# Side-chain substitutions in a minibinder against a NifU family protein

Methionine and phenylalanine side chains share a largely helical surface with arginines on this NifU family protein from Hyphomicrobiales. A binder must cover the nonpolar groups while accommodating the charges beside them. All structures and binding outcomes described here were predicted computationally, not measured.

Target sequence: MSGLSFDIAASGTDDAPAPDARQVLEALDEVRRRIRAHAGDIEVVSISADREVTLAFTGTCVACPAQAMTVGAAVLPAVEKLAGVRTVSVQGMTVSPASVRRIRAMFG

Starting binder, 82 residues: PSPAMIAMNIRKGMVFIYMQLMKDPGVDAEALLAMARNAFGLSDKSMRKVRRIKDLVMEKIAKEGDRFTDKDMVALMKEVMQ

Co-folded model of the target and the binder:
Amino acid sequence: MSGLSFDIAASGTDDAPAPDARQVLEALDEVRRRIRAHAGDIEVVSISADREVTLAFTGTCVACPAQAMTVGAAVLPAVEKLAGVRTVSVQGMTVSPASVRRIRAMFG
Amino acid sequence: PSPAMIAMNIRKGMVFIYMQLMKDPGVDAEALLAMARNAFGLSDKSMRKVRRIKDLVMEKIAKEGDRFTDKDMVALMKEVMQ
């Protein structure tokens, strides 16, 4: 139904334009290869003028035991490297946002 | 894969083990190690550090329980990775 939103506080480049989908997918290239190894993928749903990047998990990775780790330690850090991203929303997750936040803190 | 990527994947395995053991201390630890190896593409060499973390975390849970925190885990990982 709804995605889980994560604020990106890292860059301080609030004036940077929002990235396009190709820049986001390039940032995620290595991460996507790992997700595809488990019969899943992650796609860019939208990128707003408010610098919100919406991603969605697709395929059969819904039951993936490492989904929270993938989001917290791979997806979010990769997108955080892009200028012009303020918020990341991830749809298609079956894990709690608290687990993702704990993981982010441990890798932050 | 680069040395930095290998190190990051080891850390991912360590955190995965920690999160699962804190959630359910009775879980089959060997099954968790196998899941971590597969999920993060860890070599036998890399798995030695993940196994060391598994042992240390199980010891900490037994002695300290919920008093072992995420901050303690971060410090422990830094020690093992050095």

Each step mutated the running best, initially this starting binder, and was compared with it.

## Helices 1, 2 and 4 over the target's methionines

Step 1, Asp70→Met, gave a large predicted loss. On binder helix 4, Asp70 had formed a salt bridge with target Arg102 and rested against Met106. The mutant could not be placed reliably, plausibly because methionine cannot pair with the arginine's charge.

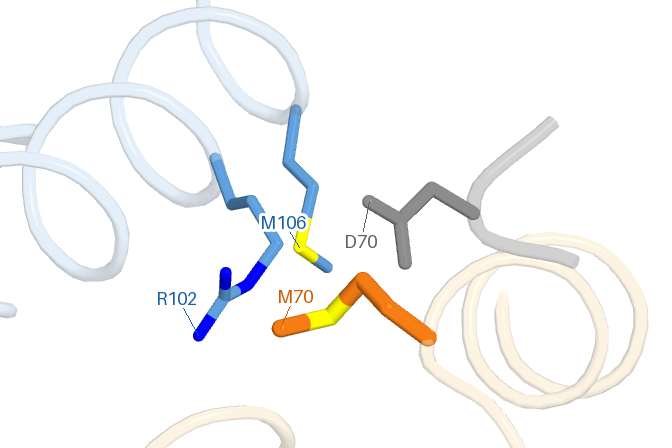
Asp70→Met beside target Arg102 and Met106, with the old side chain gray, the new one orange and target residues blue. The close-ups each come from a single predicted structure, whose polar contacts are dashed; the text follows the consensus of the predictions, so the two can differ.

Step 2, Met5→Tyr/Arg11→Phe/Met19→Val, scored far below the running best. Along helix 1, Met5 had grazed target Glu30, Arg11 had lain against Phe107, and Met19 had reached Ser99, Arg102 and Met106. Valine may be too short for that reach, but no dependable complex emerged to test this.

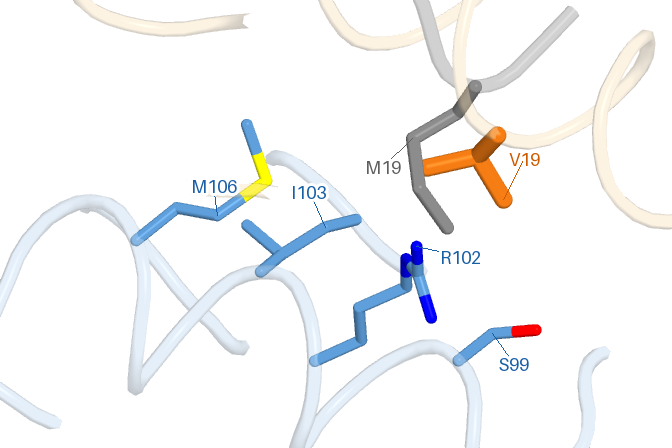
Met19→Val with target Ser99, Arg102, Ile103 and Met106.

With Arg11→Met/Ala39→Gln/Phe40→Gln in step 3, the modelled interaction became much weaker. Besides replacing the arginine on target Phe107, this enlarged Ala39 near Arg34, His38 and Ala66, and removed the helix 2 ring that covered Met69. The pose became uncertain, and any of these changes could have been responsible.

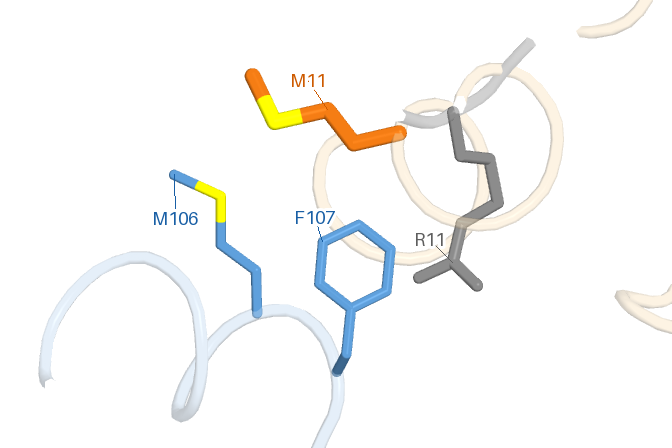
Arg11→Met with target Met106 and Phe107.

Step 4, Lys12→Asp/Val15→Leu/Met19→Asn, sharply lowered predicted affinity and left no trustworthy pose. Lys12 had packed against target Met69, Ala73 and Phe107, and Val15 against Met69, Met106 and Phe107. Shorter polar residues at 12 and 19 probably covered less surface, while leucine may have crowded the site.

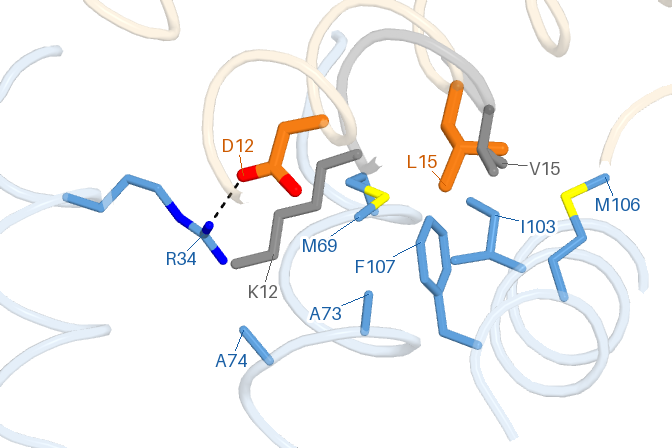
Val15→Leu and Lys12→Asp with target Met69, Ala73, Met106 and Phe107.

By the model, Val15→Gln/Phe16→Trp/Gly41→Glu in step 5 was far less likely to bind. Phe16 had sat on target Pro65, and the loop residue Gly41 had just brushed Arg34. An amide in Val15's nonpolar surroundings could be costly, although the unresolved pose did not separate the mutations.

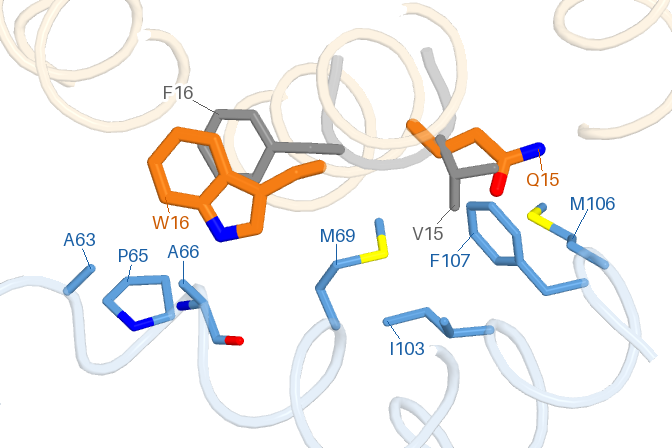
Val15→Gln and Phe16→Trp with target Pro65, Met69, Met106 and Phe107.

Step 6, Met8→Asp/Arg11→Leu/Phe40→Gln, produced a predicted loss. Met8 and Arg11 had both leaned on target Phe107, and Phe40 on Met69. No convincing placement remained, consistent with aspartate and glutamine being poor partners for those hydrophobic side chains.

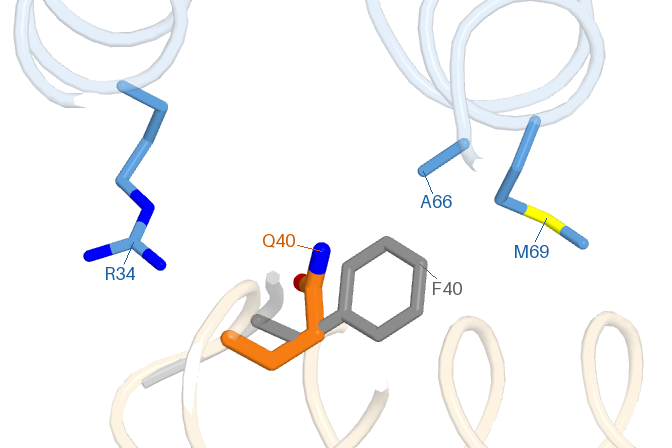
Phe40→Gln overlaid on the earlier pose, with target Arg34, Ala66 and Met69.

Met19→Thr alone, in step 7, scored far below the running best and yielded no reliable complex. Threonine probably could not stretch to target Ser99, Arg102 and Met106 as methionine had. The valine and asparagine tried earlier were also shorter.

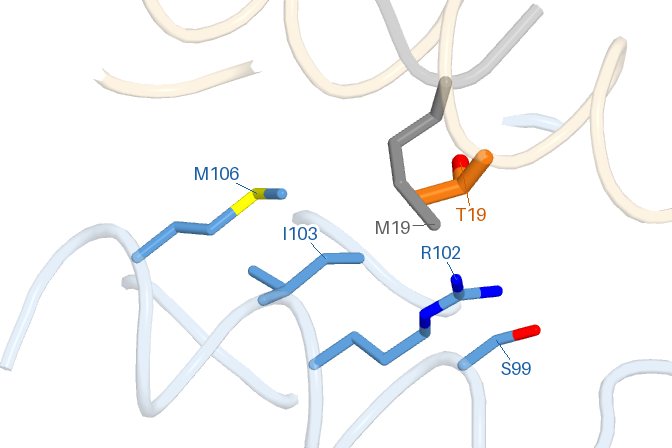
Met19→Thr with target Ser99, Arg102, Ile103 and Met106.

Step 8, Lys12→Asn/Met14→Glu/Phe40→Tyr, greatly weakened the modelled interaction. Met14 had made no consistent target contact, so suspicion fell on the shortened side chain at 12 or the hydroxyl added near target Met69. The binder's position was too uncertain to decide.

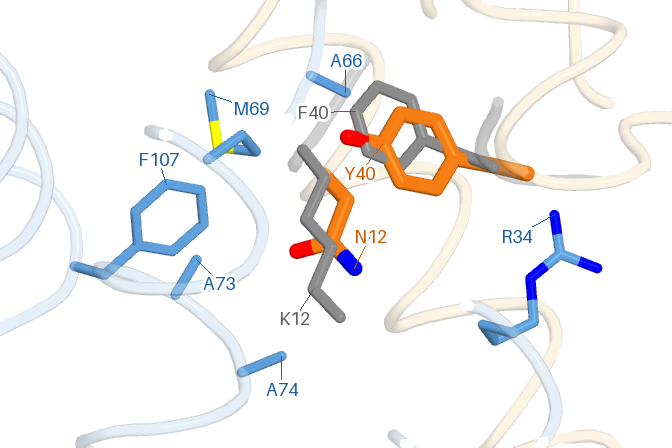
Lys12→Asn and Phe40→Tyr overlaid on the earlier pose, with target Arg34, Met69, Ala73 and Phe107.

After Lys12→Ala/Val15→Thr/Tyr18→Phe in step 9, predicted affinity was lower and the pose was ill-defined. Alanine removed most of the chain that had covered target Met69, Ala73 and Phe107, and threonine brought a hydroxyl into a nonpolar spot. Tyr18, which had touched Met106, lost its own hydroxyl. The individual effects remained unknown.

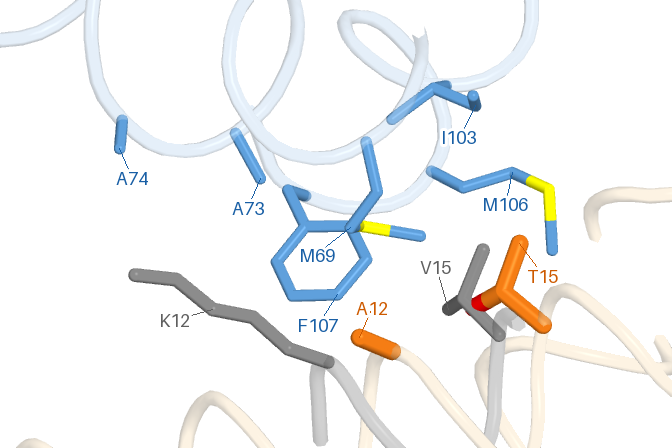
Val15→Thr and Lys12→Ala with target Met69, Ala73, Met106 and Phe107.

## Helix 1 and its neighbours, from Phe107 to Pro65

Step 10, Pro1→Ala/Met8→Leu/Phe16→Trp, gave a predicted gain and became the running best. Leu8 kept the contact with target Phe107, and Ala1 came lightly against Glu30, whereas proline had made no lasting contact. Trp16 only skimmed Pro65, Ala66 and Met69. Elsewhere, binder Asp70 added packing against Arg102 and Met73 against Met106, while Met19 left Ser99. This step alone could not assign the credit.

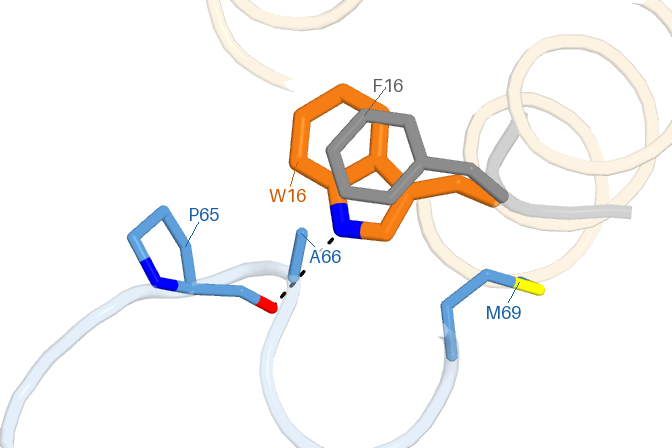
Phe16→Trp with target Pro65, Ala66 and Met69.

The reversion Leu8→Met in step 11 scored below the new running best. Both side chains packed against target Phe107. With methionine, however, the added contacts of binder Asp70 and Met73 disappeared, and Met19 settled against Ser99 and Met106. Leu8 therefore contributed in this background, perhaps because its branched, less flexible shape seated the binder differently.

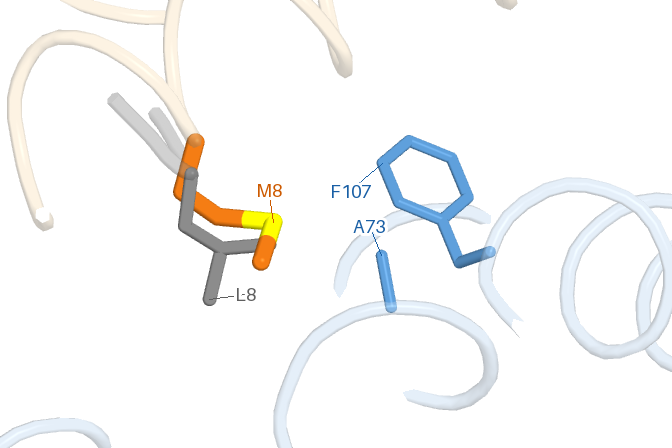
Leu8→Met with target Ala73 and Phe107.

Step 12, Arg11→Gly/Lys12→Met/Asn38→Glu, caused a large predicted loss, with no well-defined complex. Glycine removed a side chain from target Phe107 and may have loosened helix 1, obscuring any effect of Met12. Binder Asn38 had made a hydrogen bond, involving backbone, with target His38.

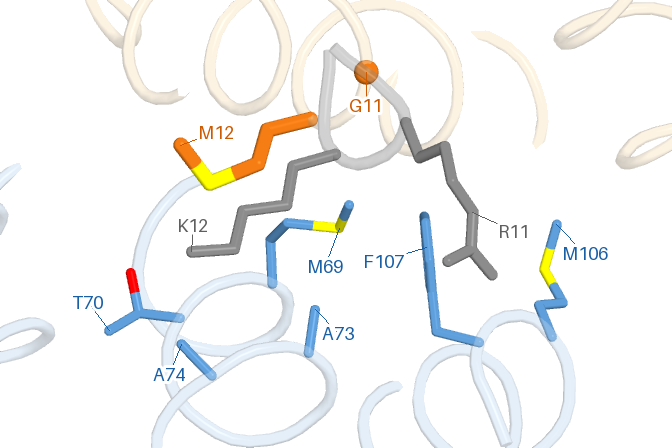
Lys12→Met and Arg11→Gly with target Met69, Ala73 and Phe107.

Phe40→Met in step 13 made binding much less likely, by the model. The ring had rested on target Ala66 and Met69, and without it no dependable pose was found. Since methionine is also nonpolar, the ring's breadth and rigidity probably mattered.

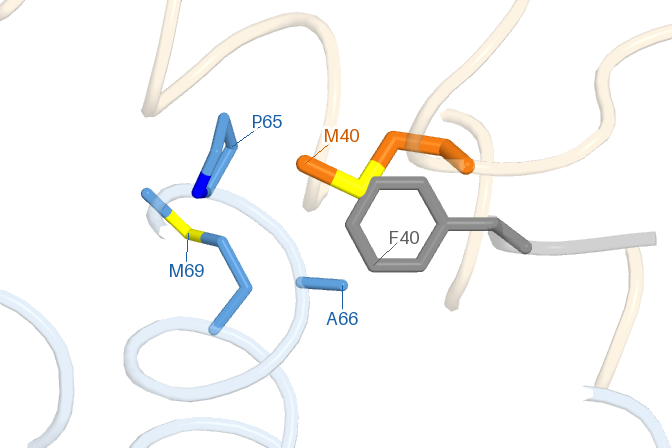
Phe40→Met with target Pro65, Ala66 and Met69.

In step 14, Met5→Glu/Val15→Lys/Tyr18→Glu left predicted affinity far lower and the placement unresolved. Met5 had by then been packing against target Glu30, which a glutamate might repel. The other mutations put charges where Val15 and Tyr18 had covered Met106, probably a further penalty.

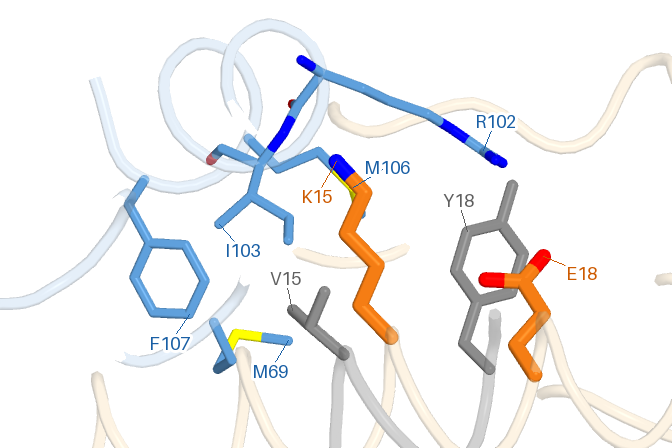
Val15→Lys and Tyr18→Glu overlaid on the earlier pose, with target Met69, Arg102, Met106 and Phe107.

## The rim and the Arg102 and Arg34 flanks

Step 15, Ala39→Ser, scored about level with the running best and was not carried forward. Serine kept alanine's glancing contacts with target Arg34 and His38 and also brushed Cys64, Pro65 and Ala66, while binder Trp16 packed against Met69. These additions apparently counted for little.

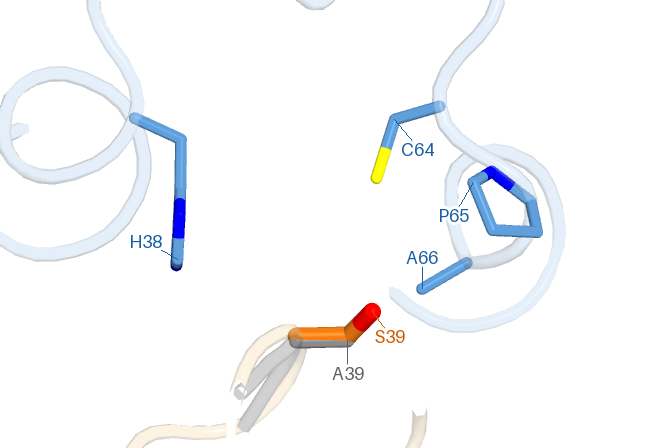
Ala39→Ser with target His38, Cys64, Pro65 and Ala66.

Met5→Ile/Asp70→Ser/Met73→Asn in step 16 made the modelled interaction far weaker. It removed the carboxylate paired with target Arg102 and the methionines lying on Glu30 and Met106. No credible pose remained. The result agreed with step 1 on the salt bridge without isolating it.

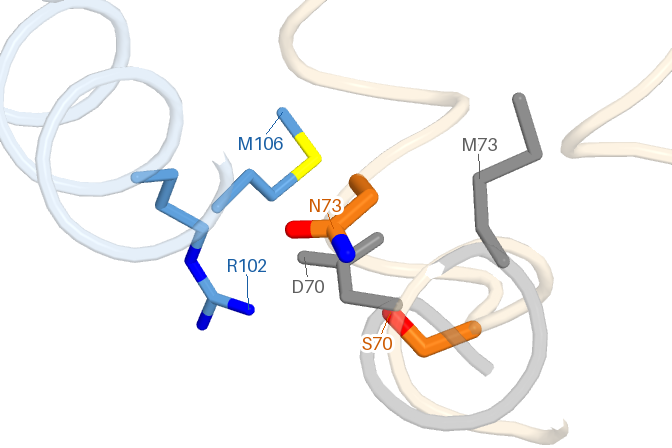
Asp70→Ser and Met73→Asn with target Arg102 and Met106.

Step 17, Lys12→Gln, brought a large predicted gain and became the running best. Glutamine preserved the packing against target Met69, Ala73 and Phe107 and added a hydrogen bond to Arg34. Binder Ser2 gained hydrogen bonds with Glu30, and Leu8 reached Ala74. A neutral amide probably relieved repulsion between lysine and Arg34. The earlier aspartate, asparagine and alanine were shorter, and methionine lacked an amide, but none had been tried alone.

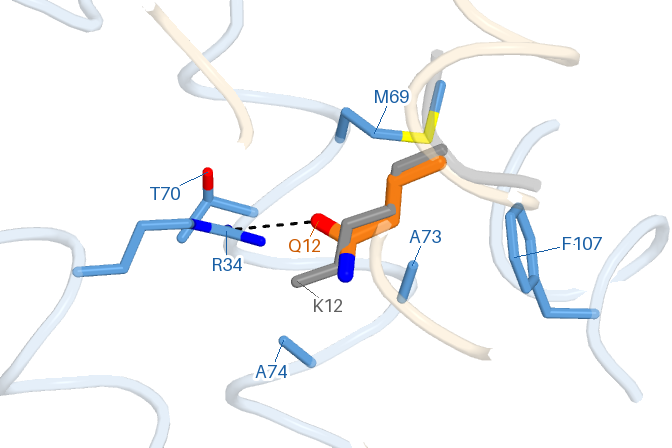
Lys12→Gln with target Arg34, Met69, Ala73, Ala74 and Phe107.

## The whole interface

The best design overall carried Pro1→Ala/Met8→Leu/Lys12→Gln/Phe16→Trp. It scored far above the starting binder, with a confidently predicted interface. In that model, binder Asn9 also hydrogen-bonded to target Arg34, and Trp16 to the backbone of Pro65.

Final sequence: ASPAMIALNIRQGMVWIYMQLMKDPGVDAEALLAMARNAFGLSDKSMRKVRRIKDLVMEKIAKEGDRFTDKDMVALMKEVMQ

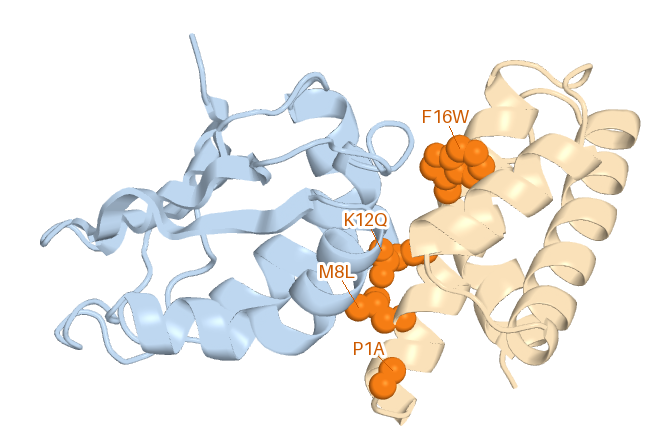
The final complex, with the target pale blue, the binder pale orange and side chains differing from the start as orange spheres.

The predictions favored close packing over target Met69, Met106 and Phe107, with polar partners for the flanking arginines. Single mutations supported leucine at binder position 8, a long neutral amide at 12, methionine's reach at 19, a phenyl ring at 40 and a carboxylate at 70 facing Arg102. Arg11, Val15, Tyr18 and Met73 also covered the patch, but were changed only in combinations, so the case for keeping them was less direct. Position 39 tolerated alanine or serine.

The models argued against shortening Met19, losing the Phe40 ring or the Asp70 salt bridge, and placing a positive charge at 12 beside Arg34. More tentatively, they disfavored polar or charged replacements for the hydrophobic residues covering the target's methionines and Phe107.